Q: The target is a J domain-containing protein from Aphanomyces astaci, and the standout feature of the site is its only tryptophan, the last residue of the chain shown. The binder is a nanobody. What are the two sequences, numbered sequentially along each chain?

Target: MSSTLEQIRVHFGHTDLYKILHVKQSATESELKTAYRKQALKHNLDNADATEKFQLLCTIHAVLSNADSRALYNETGEIDADTSADTKSFNDW

Starting nanobody: QVQLVETGGGLVQAGGSLRLSCAASGNLSRINILGWYRQAPGKQRELVAAINKDRDTLYADSVQGRFTISRDNAKNAVYLQMNSLTPEDTAVYFCNALQFSYGGRLKPSSYWGQGTQVTVSS

In silico complex, binder last:
Amino acid sequence: MSSTLEQIRVHFGHTDLYKILHVKQSATESELKTAYRKQALKHNLDNADATEKFQLLCTIHAVLSNADSRALYNETGEIDADTSADTKSFNDW
Amino acid sequence: QVQLVETGGGLVQAGGSLRLSCAASGNLSRINILGWYRQAPGKQRELVAAINKDRDTLYADSVQGRFTISRDNAKNAVYLQMNSLTPEDTAVYFCNALQFSYGGRLKPSSYWGQGTQVTVSS
């Protein structure tokens, strides 16, 4: 289990990325973007746990919005250690 | 620096309506998202609604269909129309302006108003 996936488990209690975003595994790119923004805004609060969840949500979106990393996650439950948080889609909203 | 000032709170009976206003001032060039949060006594502050520069909106499930967020970009104002109010909507409502810091890791920055009290009586 990657360090990032362990942090997801610590802060969200599990590693089901679709459940964390409140979407189905069939979610389209548009649905993933909307769900990510909603969940990130729910954690826009002034405390350390909320800040960490906010940053992990950015990473979760990056994993599921890339075809290769999404396929890896769907097939194995793992995420690539090189996956970086992508703030671009949130900032562009 | 951004300043946010909420108005429009008050006492209203269940089933009633109320409209909140938030006036934003200062350097708004990096503010992409305006929103409303609320905090009931003994509870954590929670998202109510958010709106971006293009007027795309997001709502908490508990208010979907009852509340409407809107903005007037010329006035730098954001509004929350609250219909079909119940006592569970009683809270201090806060306006929020969100920007992101530059750097390697995402770290959001937020500005908050001082809040306006909404009380819904049964």
């Amino acid at each position: 289990m990657s360090s990032t996936l362990e942090q997801i488990r610590v802060h969200f209690g599990h590693t089901d990325l679709y459940k964390i975003l409140h979407v189905k595994q069939s979610a389209t790119e548009s649905e993933l973007k909307t769900a990510y923004r909603k969940q990130a805004l729910k954690h826009n609060l002034d405390n350390a746990d909320a800040t960490e969840k906010f940053q992990l949500l950015c990473t979760i979106h990056a994993v599921l919005s890339n075809a290769d990393s999404r396929a890896l996650y769907n097939e194995t439950g793992e995420i690539d250690a090189d996956t970086s948080a992508d703030t671009k889609s949130f900032n562009d909203w | 620096q951004v300043q946010l000032v909420e108005t429009g709170g008050g006492l209203v009976q269940a089933g009633g309506s109320l409209r909140l206003s938030c006036a934003a001032s200062g350097n708004l060039s990096r503010i992409n998202i305006l929103g409303w949060y609320r905090q009931a006594p003994g509870k954590q502050r929670e998202l109510v609604a958010a709106i971006n520069k293009d007027r795309d909106t997001l709502y908490a499930d508990s208010v979907q269909g009852r509340f409407t967020i809107s903005r007037d970009n010329a006035k730098n104002a954001v509004y929350l129309q609250m219909n079909s109010l119940t006592p569970e909507d009683t809270a201090v409502y806060f306006c929020n302006a969100l920007q992101f810091s530059y750097g390697g890791r995402l770290k959001p920055s937020s500005y908050w108003g001082q809040g306006t009290q909404v009380t819904v009586s049964s």

A: That tryptophan, Trp93, sits in a loop near the target's helices and offers a broad aromatic surface. Around it lie greasy Leu41, Phe54 and Phe90, polar Asn44, basic Arg37 and Lys38, and acidic Glu52. In the starting pose, the binder's Ile33, Asn52, Asp56 and Leu58 all meet Trp93, while its long CDR3 covers the rest. Structures and binding effects here are all model predictions, and experiments could show something different.

Q: The first candidate carries Leu58Ala/Asn96Gln/Arg105Asp, one edit in CDR2 and two in CDR3. What happens?

A: Leu58 packs against target Arg37 and Trp93, Asn96 hydrogen-bonds to Asn44, and Arg105 forms a salt bridge with Glu52. Predicted affinity is lower. Ala58 keeps only Trp93, Gln96 now bonds to the backbone of Asn44, and Asp105 merely grazes Thr87 and Asn91. A likely contributor is charge: aspartate cannot pair with the like-charged Glu52.

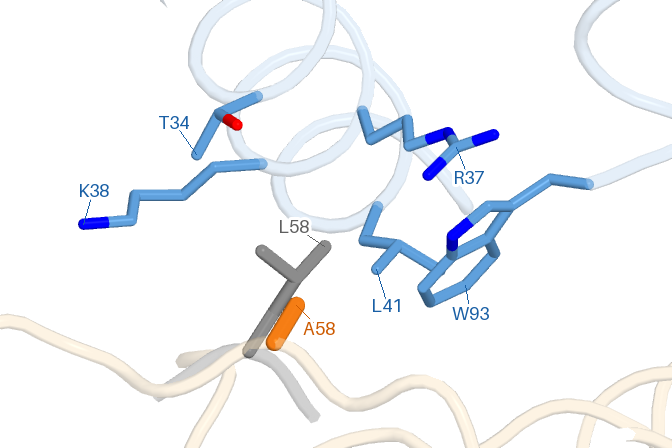
Close-up of Leu58Ala, with target residues Arg37, Lys38, Leu41 and Trp93. These views use one predicted model apiece and draw its polar contacts as dashes; the description keeps to bonds found in a majority of the models.

Q: Against the same starting design, what about Leu58Ala/Asn96Phe/Phe100His?

A: Beyond the roles of Leu58 and Asn96 just described, Phe100 in CDR3 packs against target Phe54, Phe90 and Asn91. Predicted binding is greatly reduced, and the model finds no placement it trusts, so there are no new contacts to read. Phenylalanine at 96 cannot replace asparagine's side-chain hydrogen bond, which may be part of the problem.

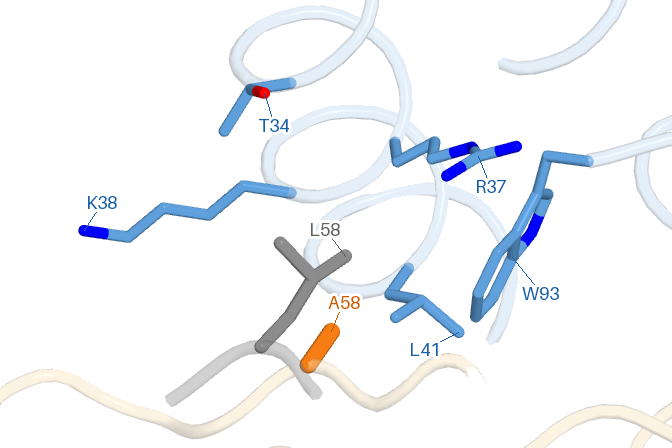
Close-up of Leu58Ala as placed in this candidate, near target Arg37, Leu41 and Trp93.

Q: Next come three CDR3 edits, Leu98Gly/Arg105His/Leu106Lys. How do they fare?

A: Leu98 packs against Phe90 and Arg105 pairs with Glu52. Leu106 packs against Phe54 and Thr87, and its backbone hydrogen-bonds to Gln55. The trio is predicted to be deleterious. The pose shifts, Gly98 has no lasting contact, His105 skims Gln55 and Thr59, and Lys106 only brushes Phe54. Putting a charged lysine where a greasy leucine met Phe54 probably costs something, though the edits are not separated.

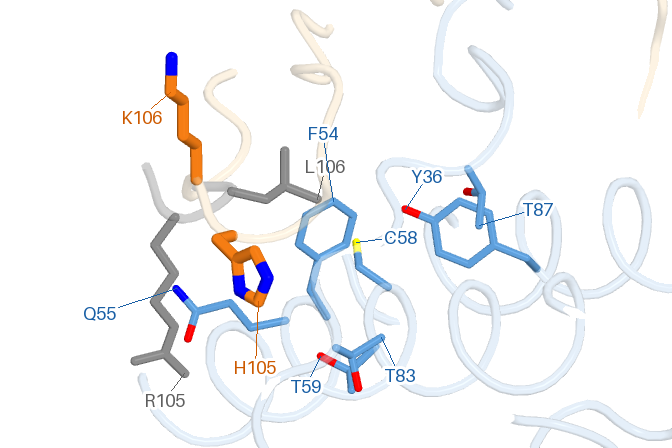
Close-up of Leu106Lys and Arg105His, with target residues Phe54, Gln55 and Thr87.

Q: What does Phe100Leu/Tyr102Arg, also in CDR3, do to the starting design?

A: Phe100 covers Phe54, Phe90 and Asn91, while Tyr102 has no steady contact. Predicted affinity increases, and this candidate becomes the running best. Leu100 packs against Phe54, Phe90 and Trp93, and Arg102 lightly touches Thr87 and Asn91. Leucine stays greasy while reaching the tryptophan, which may help, but the pair was tried together and neither edit can claim the gain.

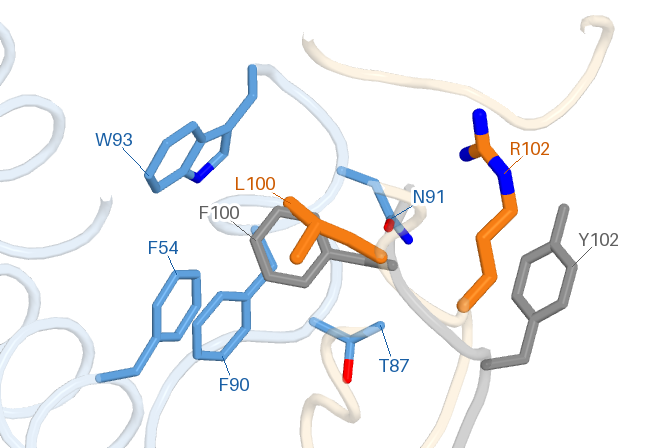
Close-up of Phe100Leu and Tyr102Arg, with target residues Phe54, Thr87, Phe90, Asn91 and Trp93.

Q: From that new running best, what follows from Ile33Ala in CDR1 with Ser110Glu in CDR3?

A: Ile33 packs against Leu41 and Trp93, and Ser110 hydrogen-bonds to Asn44. Predicted affinity decreases sharply, with no reliable pose for either new residue. Alanine offers much less greasy surface than isoleucine, a plausible loss beside Leu41 and Trp93.

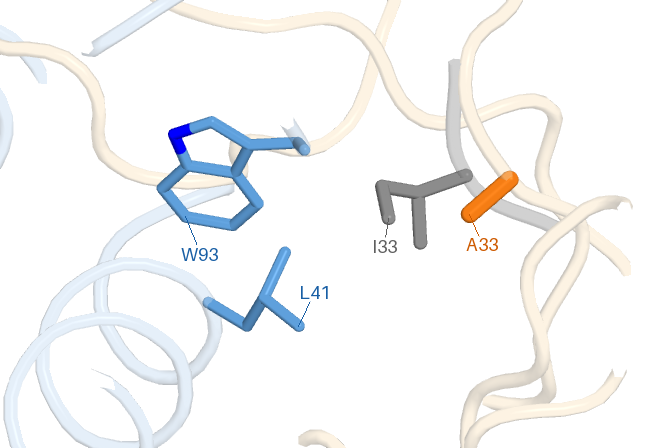
Close-up of Ile33Ala laid onto the earlier design's pose, with target residues Leu41 and Trp93.

Q: Leu100Phe/Pro108Phe restores the original residue at 100 and adds a second aromatic ring in CDR3. Does it pay?

A: Leu100 touches Phe54, Phe90 and Trp93, and Pro108 packs against Thr51 and Phe54. Predicted binding is much reduced. Phe100 loses Trp93, while Phe108 keeps its neighbors and adds Ala50. Binder Tyr37 also gains packing on Leu41. The contacts do not explain so large a drop.

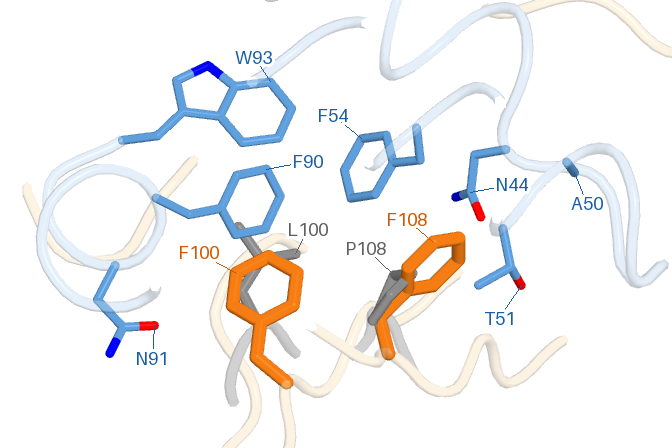
Close-up of Pro108Phe and Leu100Phe, with target residues Thr51, Phe54, Phe90 and Trp93.

Q: What about Leu58Val/Tyr59Arg in CDR2, joined by Leu98Gly in CDR3?

A: In the running best, Leu58 packs against Arg37 and Lys38, the backbone of Tyr59 hydrogen-bonds to Lys38, and Leu98 packs against Asn44. The combination is predicted to be strongly deleterious, and its pose is not dependable. Arg59 brings positive charge close to basic Lys38, a possible source of repulsion.

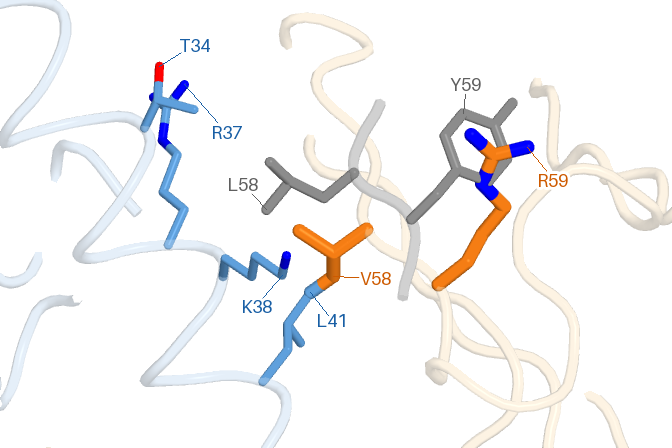
Close-up of Leu58Val and Tyr59Arg, with target residues Arg37, Lys38 and Leu41.

Q: Leu98Phe/Leu106Phe enlarges two greasy CDR3 residues. What is the verdict?

A: Leu98 rests on Asn44. Leu106 packs against Phe54 and Phe90, with its backbone bonded to Gln55. Predicted affinity is far lower. Yet Phe98 reaches Leu41, Asn44, Phe54 and Phe90, and Phe106 keeps Phe54 and the backbone bond while trading Phe90 for Thr87. Leu100 does lose Trp93, but the contacts as a whole leave the size of the fall unexplained.

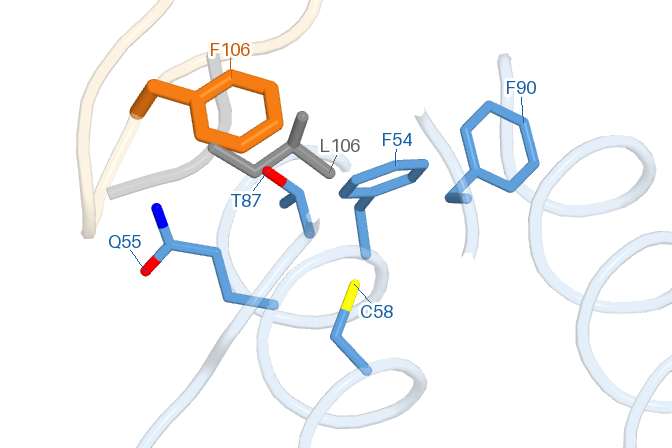
Close-up of Leu106Phe, with target residues Phe54, Gln55, Thr87 and Phe90.

Q: How does Leu98Asn/Arg102Asn/Arg105Tyr, all in CDR3, compare with the running best?

A: Leu98 packs against Asn44, Arg102 skims Thr87 and Asn91, and Arg105 holds Glu52 by a salt bridge and Gln55 by a hydrogen bond. Predicted binding is severely reduced. Asn98 does hydrogen-bond to Asn44, but Asn102 contacts nothing steadily, Tyr105 packs against Ala85 instead, and the pose shifts. Tyrosine lacks the positive charge that pairs with Glu52, which probably matters.

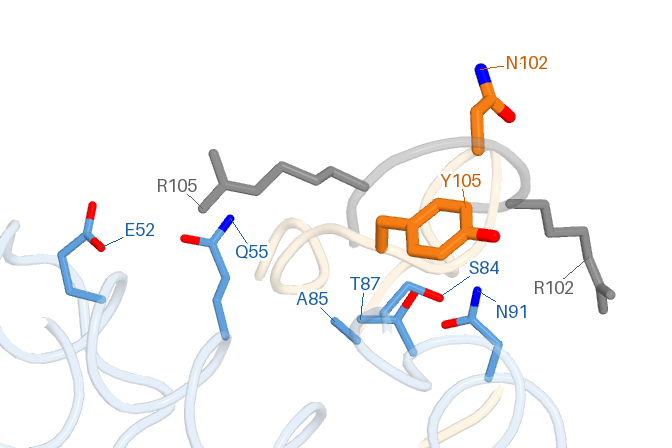
Close-up of Arg105Tyr and Arg102Asn, with target residues Glu52, Gln55, Ala85 and Thr87.

Q: And Tyr59Trp in CDR2 with Gly103Ala/Pro108Leu in CDR3?

A: Tyr59 offers its backbone to Lys38, Gly103 touches nothing steadily, and Pro108 packs against Thr51 and Phe54. Predicted affinity is lower. Trp59 keeps the backbone bond, Ala103 remains idle, and Leu108 packs against Ala40, Phe54 and Phe90. Ile33 loses Leu41, but it is unclear whether that accounts for the result.

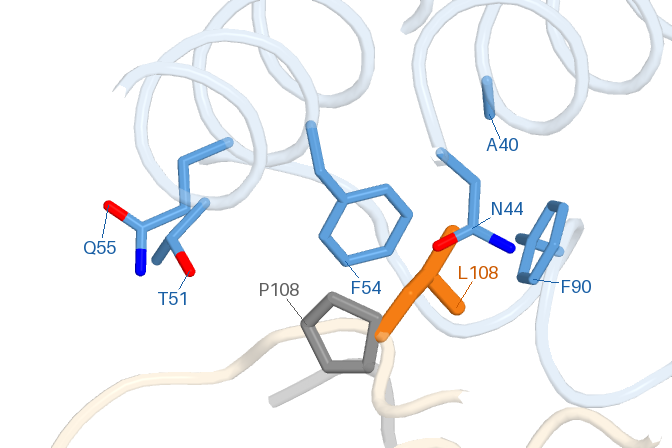
Close-up of Pro108Leu, with target residues Ala40, Thr51, Phe54 and Phe90.

Q: What does Asn52Arg in CDR2 do alongside Leu106Tyr/Ser110Met in CDR3?

A: Asn52 hydrogen-bonds to the backbone of Trp93, Leu106 covers Phe54 and Phe90, and Ser110 bonds to Asn44. The set is predicted to be highly deleterious. Arg52 packs against Arg37 and Trp93 and bonds to the backbones of Asp92 and Trp93, while Asp56 gains a salt bridge with Arg37. Against that, Tyr106 only skims Gln55, and Met110 packs against Asn44 without a hydrogen bond. One plausible cost is the like charge of Arg52 near Arg37.

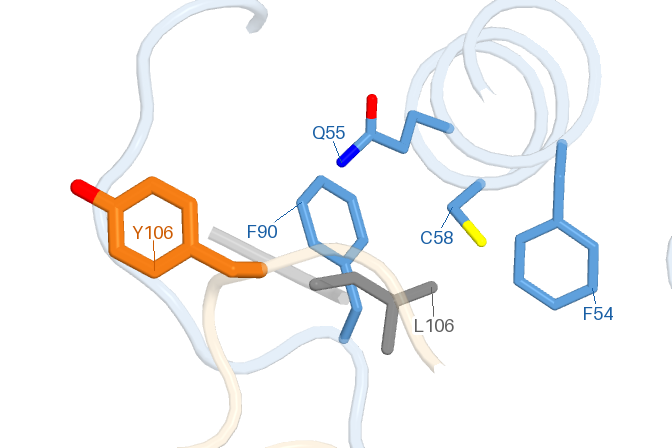
Close-up of Leu106Tyr, with target residues Phe54, Gln55 and Phe90.

Q: Leu98Met/Gln99Arg/Ser101Arg changes three CDR3 positions. What is predicted?

A: Leu98 packs only against Asn44, and Gln99 and Ser101 have no steady contact. Predicted affinity is higher, so all three edits join the running best. Met98 now packs against Leu41, Asn44, Phe54 and Trp93, and Asp56 gains a salt bridge with Arg37. Methionine's long, greasy side chain suits that pocket, a reasonable inference. The two arginines still touch nothing steadily, so any contribution from them remains unexplained.

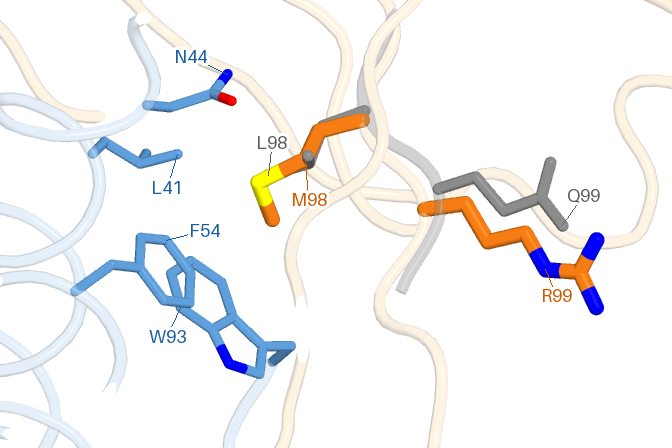
Close-up of Leu98Met and Gln99Arg, with target residues Leu41, Asn44, Phe54 and Trp93.

Q: On this updated running best, what follows from Asn96Ser/Ser110Gln in CDR3?

A: Both old residues hydrogen-bond to Asn44. Predicted binding falls by a wide margin. Ser96 and Gln110 each lack a steady contact, and Tyr37 loses its own bond to Asn44, though Asn52 gains packing on Trp93. The likely reason is the lost polar anchoring at Asn44; being polar is evidently not enough when the new side chains do not engage it.

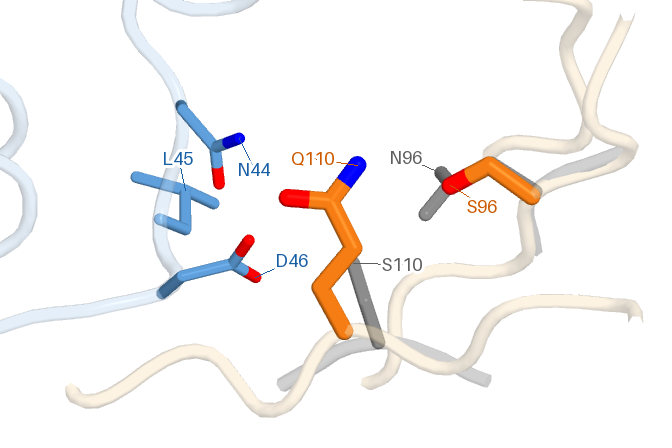
Close-up of Ser110Gln and Asn96Ser, with target residues Asn44, Leu45 and Asp46.

Q: Asn52Ser/Tyr59Arg in CDR2 is combined with Asn96Ala in CDR3. How does this candidate do?

A: Asn52 now only grazes Arg37 and Trp93, Tyr59 holds Lys38 through its backbone, and Asn96 bonds to Asn44. Predicted affinity drops heavily, and the modelled pose is too uncertain to interpret. Alanine at 96 has no side-chain group for hydrogen bonding, so losing that link is a plausible part of the cost.

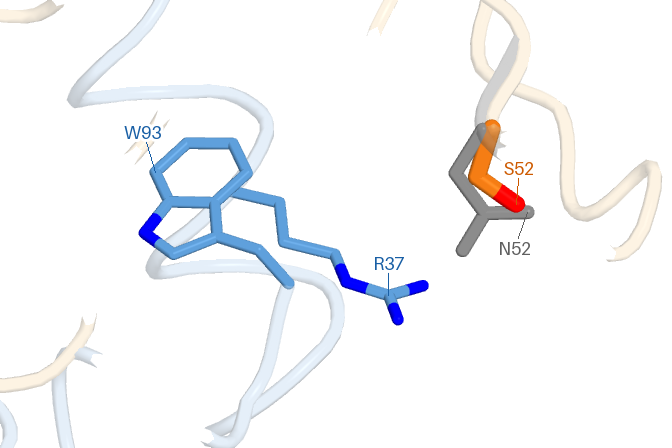
Close-up of Asn52Ser laid onto the earlier design's pose, with target residues Arg37 and Trp93.

Q: What about Ile33Tyr in CDR1 with Ala50Asn in CDR2?

A: Ile33 spans Leu41 and Trp93, while Ala50 lightly touches Leu41. The pair is predicted to be deleterious. Tyr33 keeps Trp93 but gives up Leu41, Asn50 packs against Leu41, and Asp56 loses its salt bridge with Arg37. Replacing greasy isoleucine with a more polar tyrosine may suit Leu41 less well.

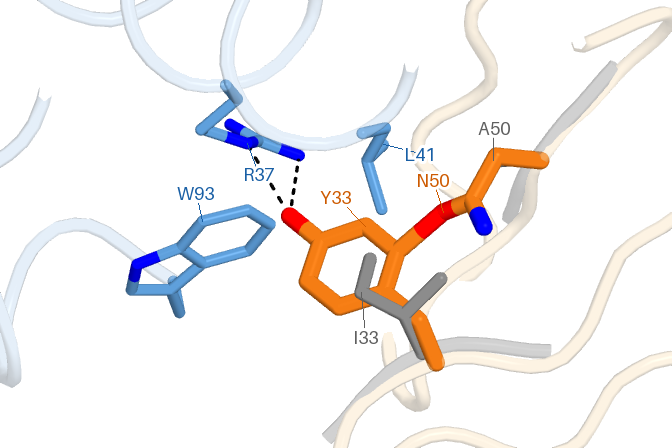
Close-up of Ile33Tyr and Ala50Asn, with target residues Arg37, Leu41 and Trp93.

Q: Leu100Phe returns, this time with Arg105Ser. Does the newer background change the picture?

A: Leu100 packs against Phe54, Phe90 and Trp93, and Arg105 engages Glu52 and Gln55. Predicted binding is reduced. Phe100 meets Phe90 and Asn91 but loses Phe54 and Trp93, and Ser105 only brushes Thr87. The pose shifts: Asn52 regains Trp93, while the salt bridge from Asp56 to Arg37 disappears. Uncharged serine cannot replace arginine's pairing with Glu52, a likely contributor.

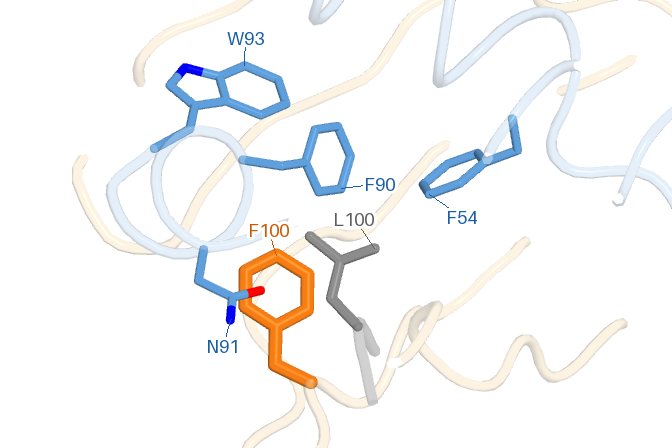
Close-up of Leu100Phe, with target residues Phe54, Phe90, Asn91 and Trp93.

Q: Asn52Gly in CDR2 is tested with Arg105Ile/Pro108Val in CDR3. What then?

A: Asn52 grazes Arg37 and Trp93, Arg105 pairs with Glu52 and bonds to Gln55, and Pro108 packs against Phe54. Predicted affinity is much lower. Gly52 only skims Trp93, Ile105 barely reaches Gln55, and Val108 stays on Phe54. Neighboring Lys53 and Asp54 gain backbone bonds to Trp93, but Leu100 loses it. Isoleucine's lack of charge opposite Glu52 is again a plausible cost.

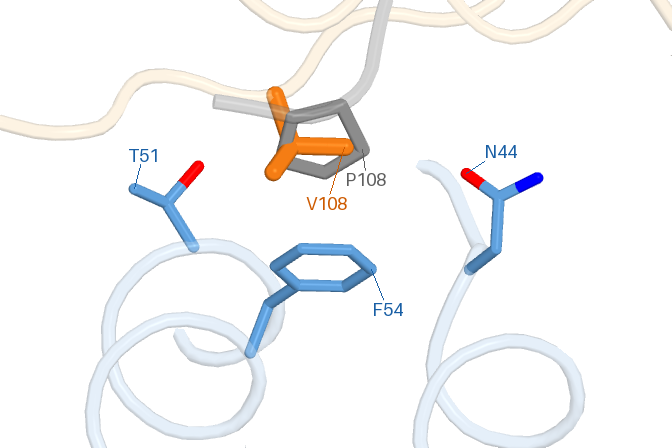
Close-up of Pro108Val, with target residues Asn44, Thr51 and Phe54.

Q: What of the CDR3 set Gly104Asn/Pro108Ala/Ser110Trp?

A: Gly104 lightly touches Asp86, Pro108 packs against Phe54, and Ser110 bonds to Asn44. Predicted affinity decreases. Asn104 has no steady contact and Ala108 keeps Phe54. Trp110 keeps the bond to Asn44 and also packs against Asn44, Thr51 and Phe54. However, Met98 loses Asn44 and Leu100 loses Phe54, so the bulky tryptophan may gain its contacts at its neighbors' expense.

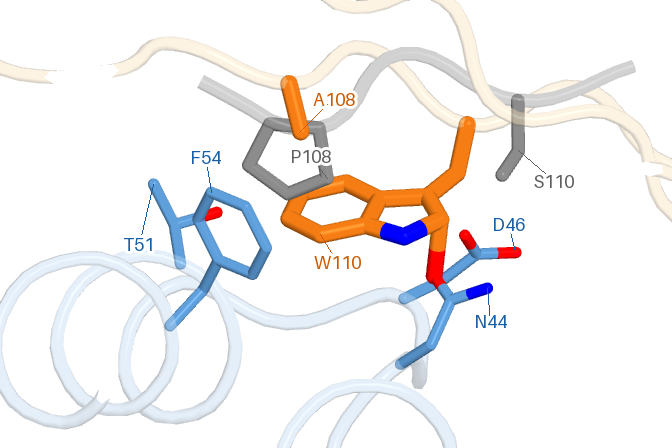
Close-up of Ser110Trp and Pro108Ala, with target residues Asn44, Thr51 and Phe54.

Q: Which design stands at the end?

A: The overall best carries Leu98Met, Gln99Arg, Phe100Leu, Ser101Arg and Tyr102Arg, and its predicted affinity is far higher than the starting design's. In its modelled complex, Arg102 forms a salt bridge with Asp86 and a hydrogen bond to Thr87.

Final nanobody: QVQLVETGGGLVQAGGSLRLSCAASGNLSRINILGWYRQAPGKQRELVAAINKDRDTLYADSVQGRFTISRDNAKNAVYLQMNSLTPEDTAVYFCNAMRLRRGGRLKPSSYWGQGTQVTVSS

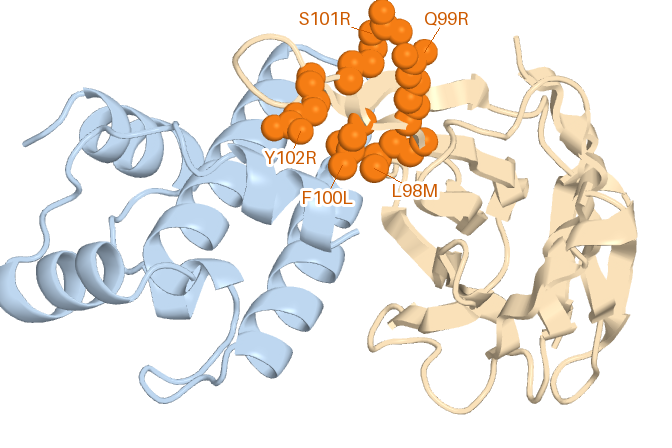
The whole final complex, target pale blue and binder pale orange, with the side chains that differ from the start as orange spheres.

Q: So what does this target want from a binder?

A: The predictions favor a greasy center with polar and charged anchors around it. At 98, methionine spans Leu41, Phe54 and Trp93; glycine, asparagine and phenylalanine all appeared in weaker candidates, so extra contacts alone are no guarantee. At 100, leucine is favored over phenylalanine, and isoleucine at 33 and leucine at 58 and 106 are worth keeping.

Around that center, Asn96 and Ser110 serve Asn44, and Arg105 serves Glu52; every replacement tried at these three positions came in a weaker candidate. Arg102 is favored facing Asp86 and Thr87. Asp56 and Asp61 suit basic Arg37 and Lys38, though neither was varied. Tyr59 and Pro108 are also best left alone, even though some substitutes kept their contacts.

What to avoid is acid or lost charge opposite Glu52, added positive charge near Arg37 and Lys38, and loss of the polar links to Asn44. Every candidate combined edits, so these are leanings for each position, not isolated effects.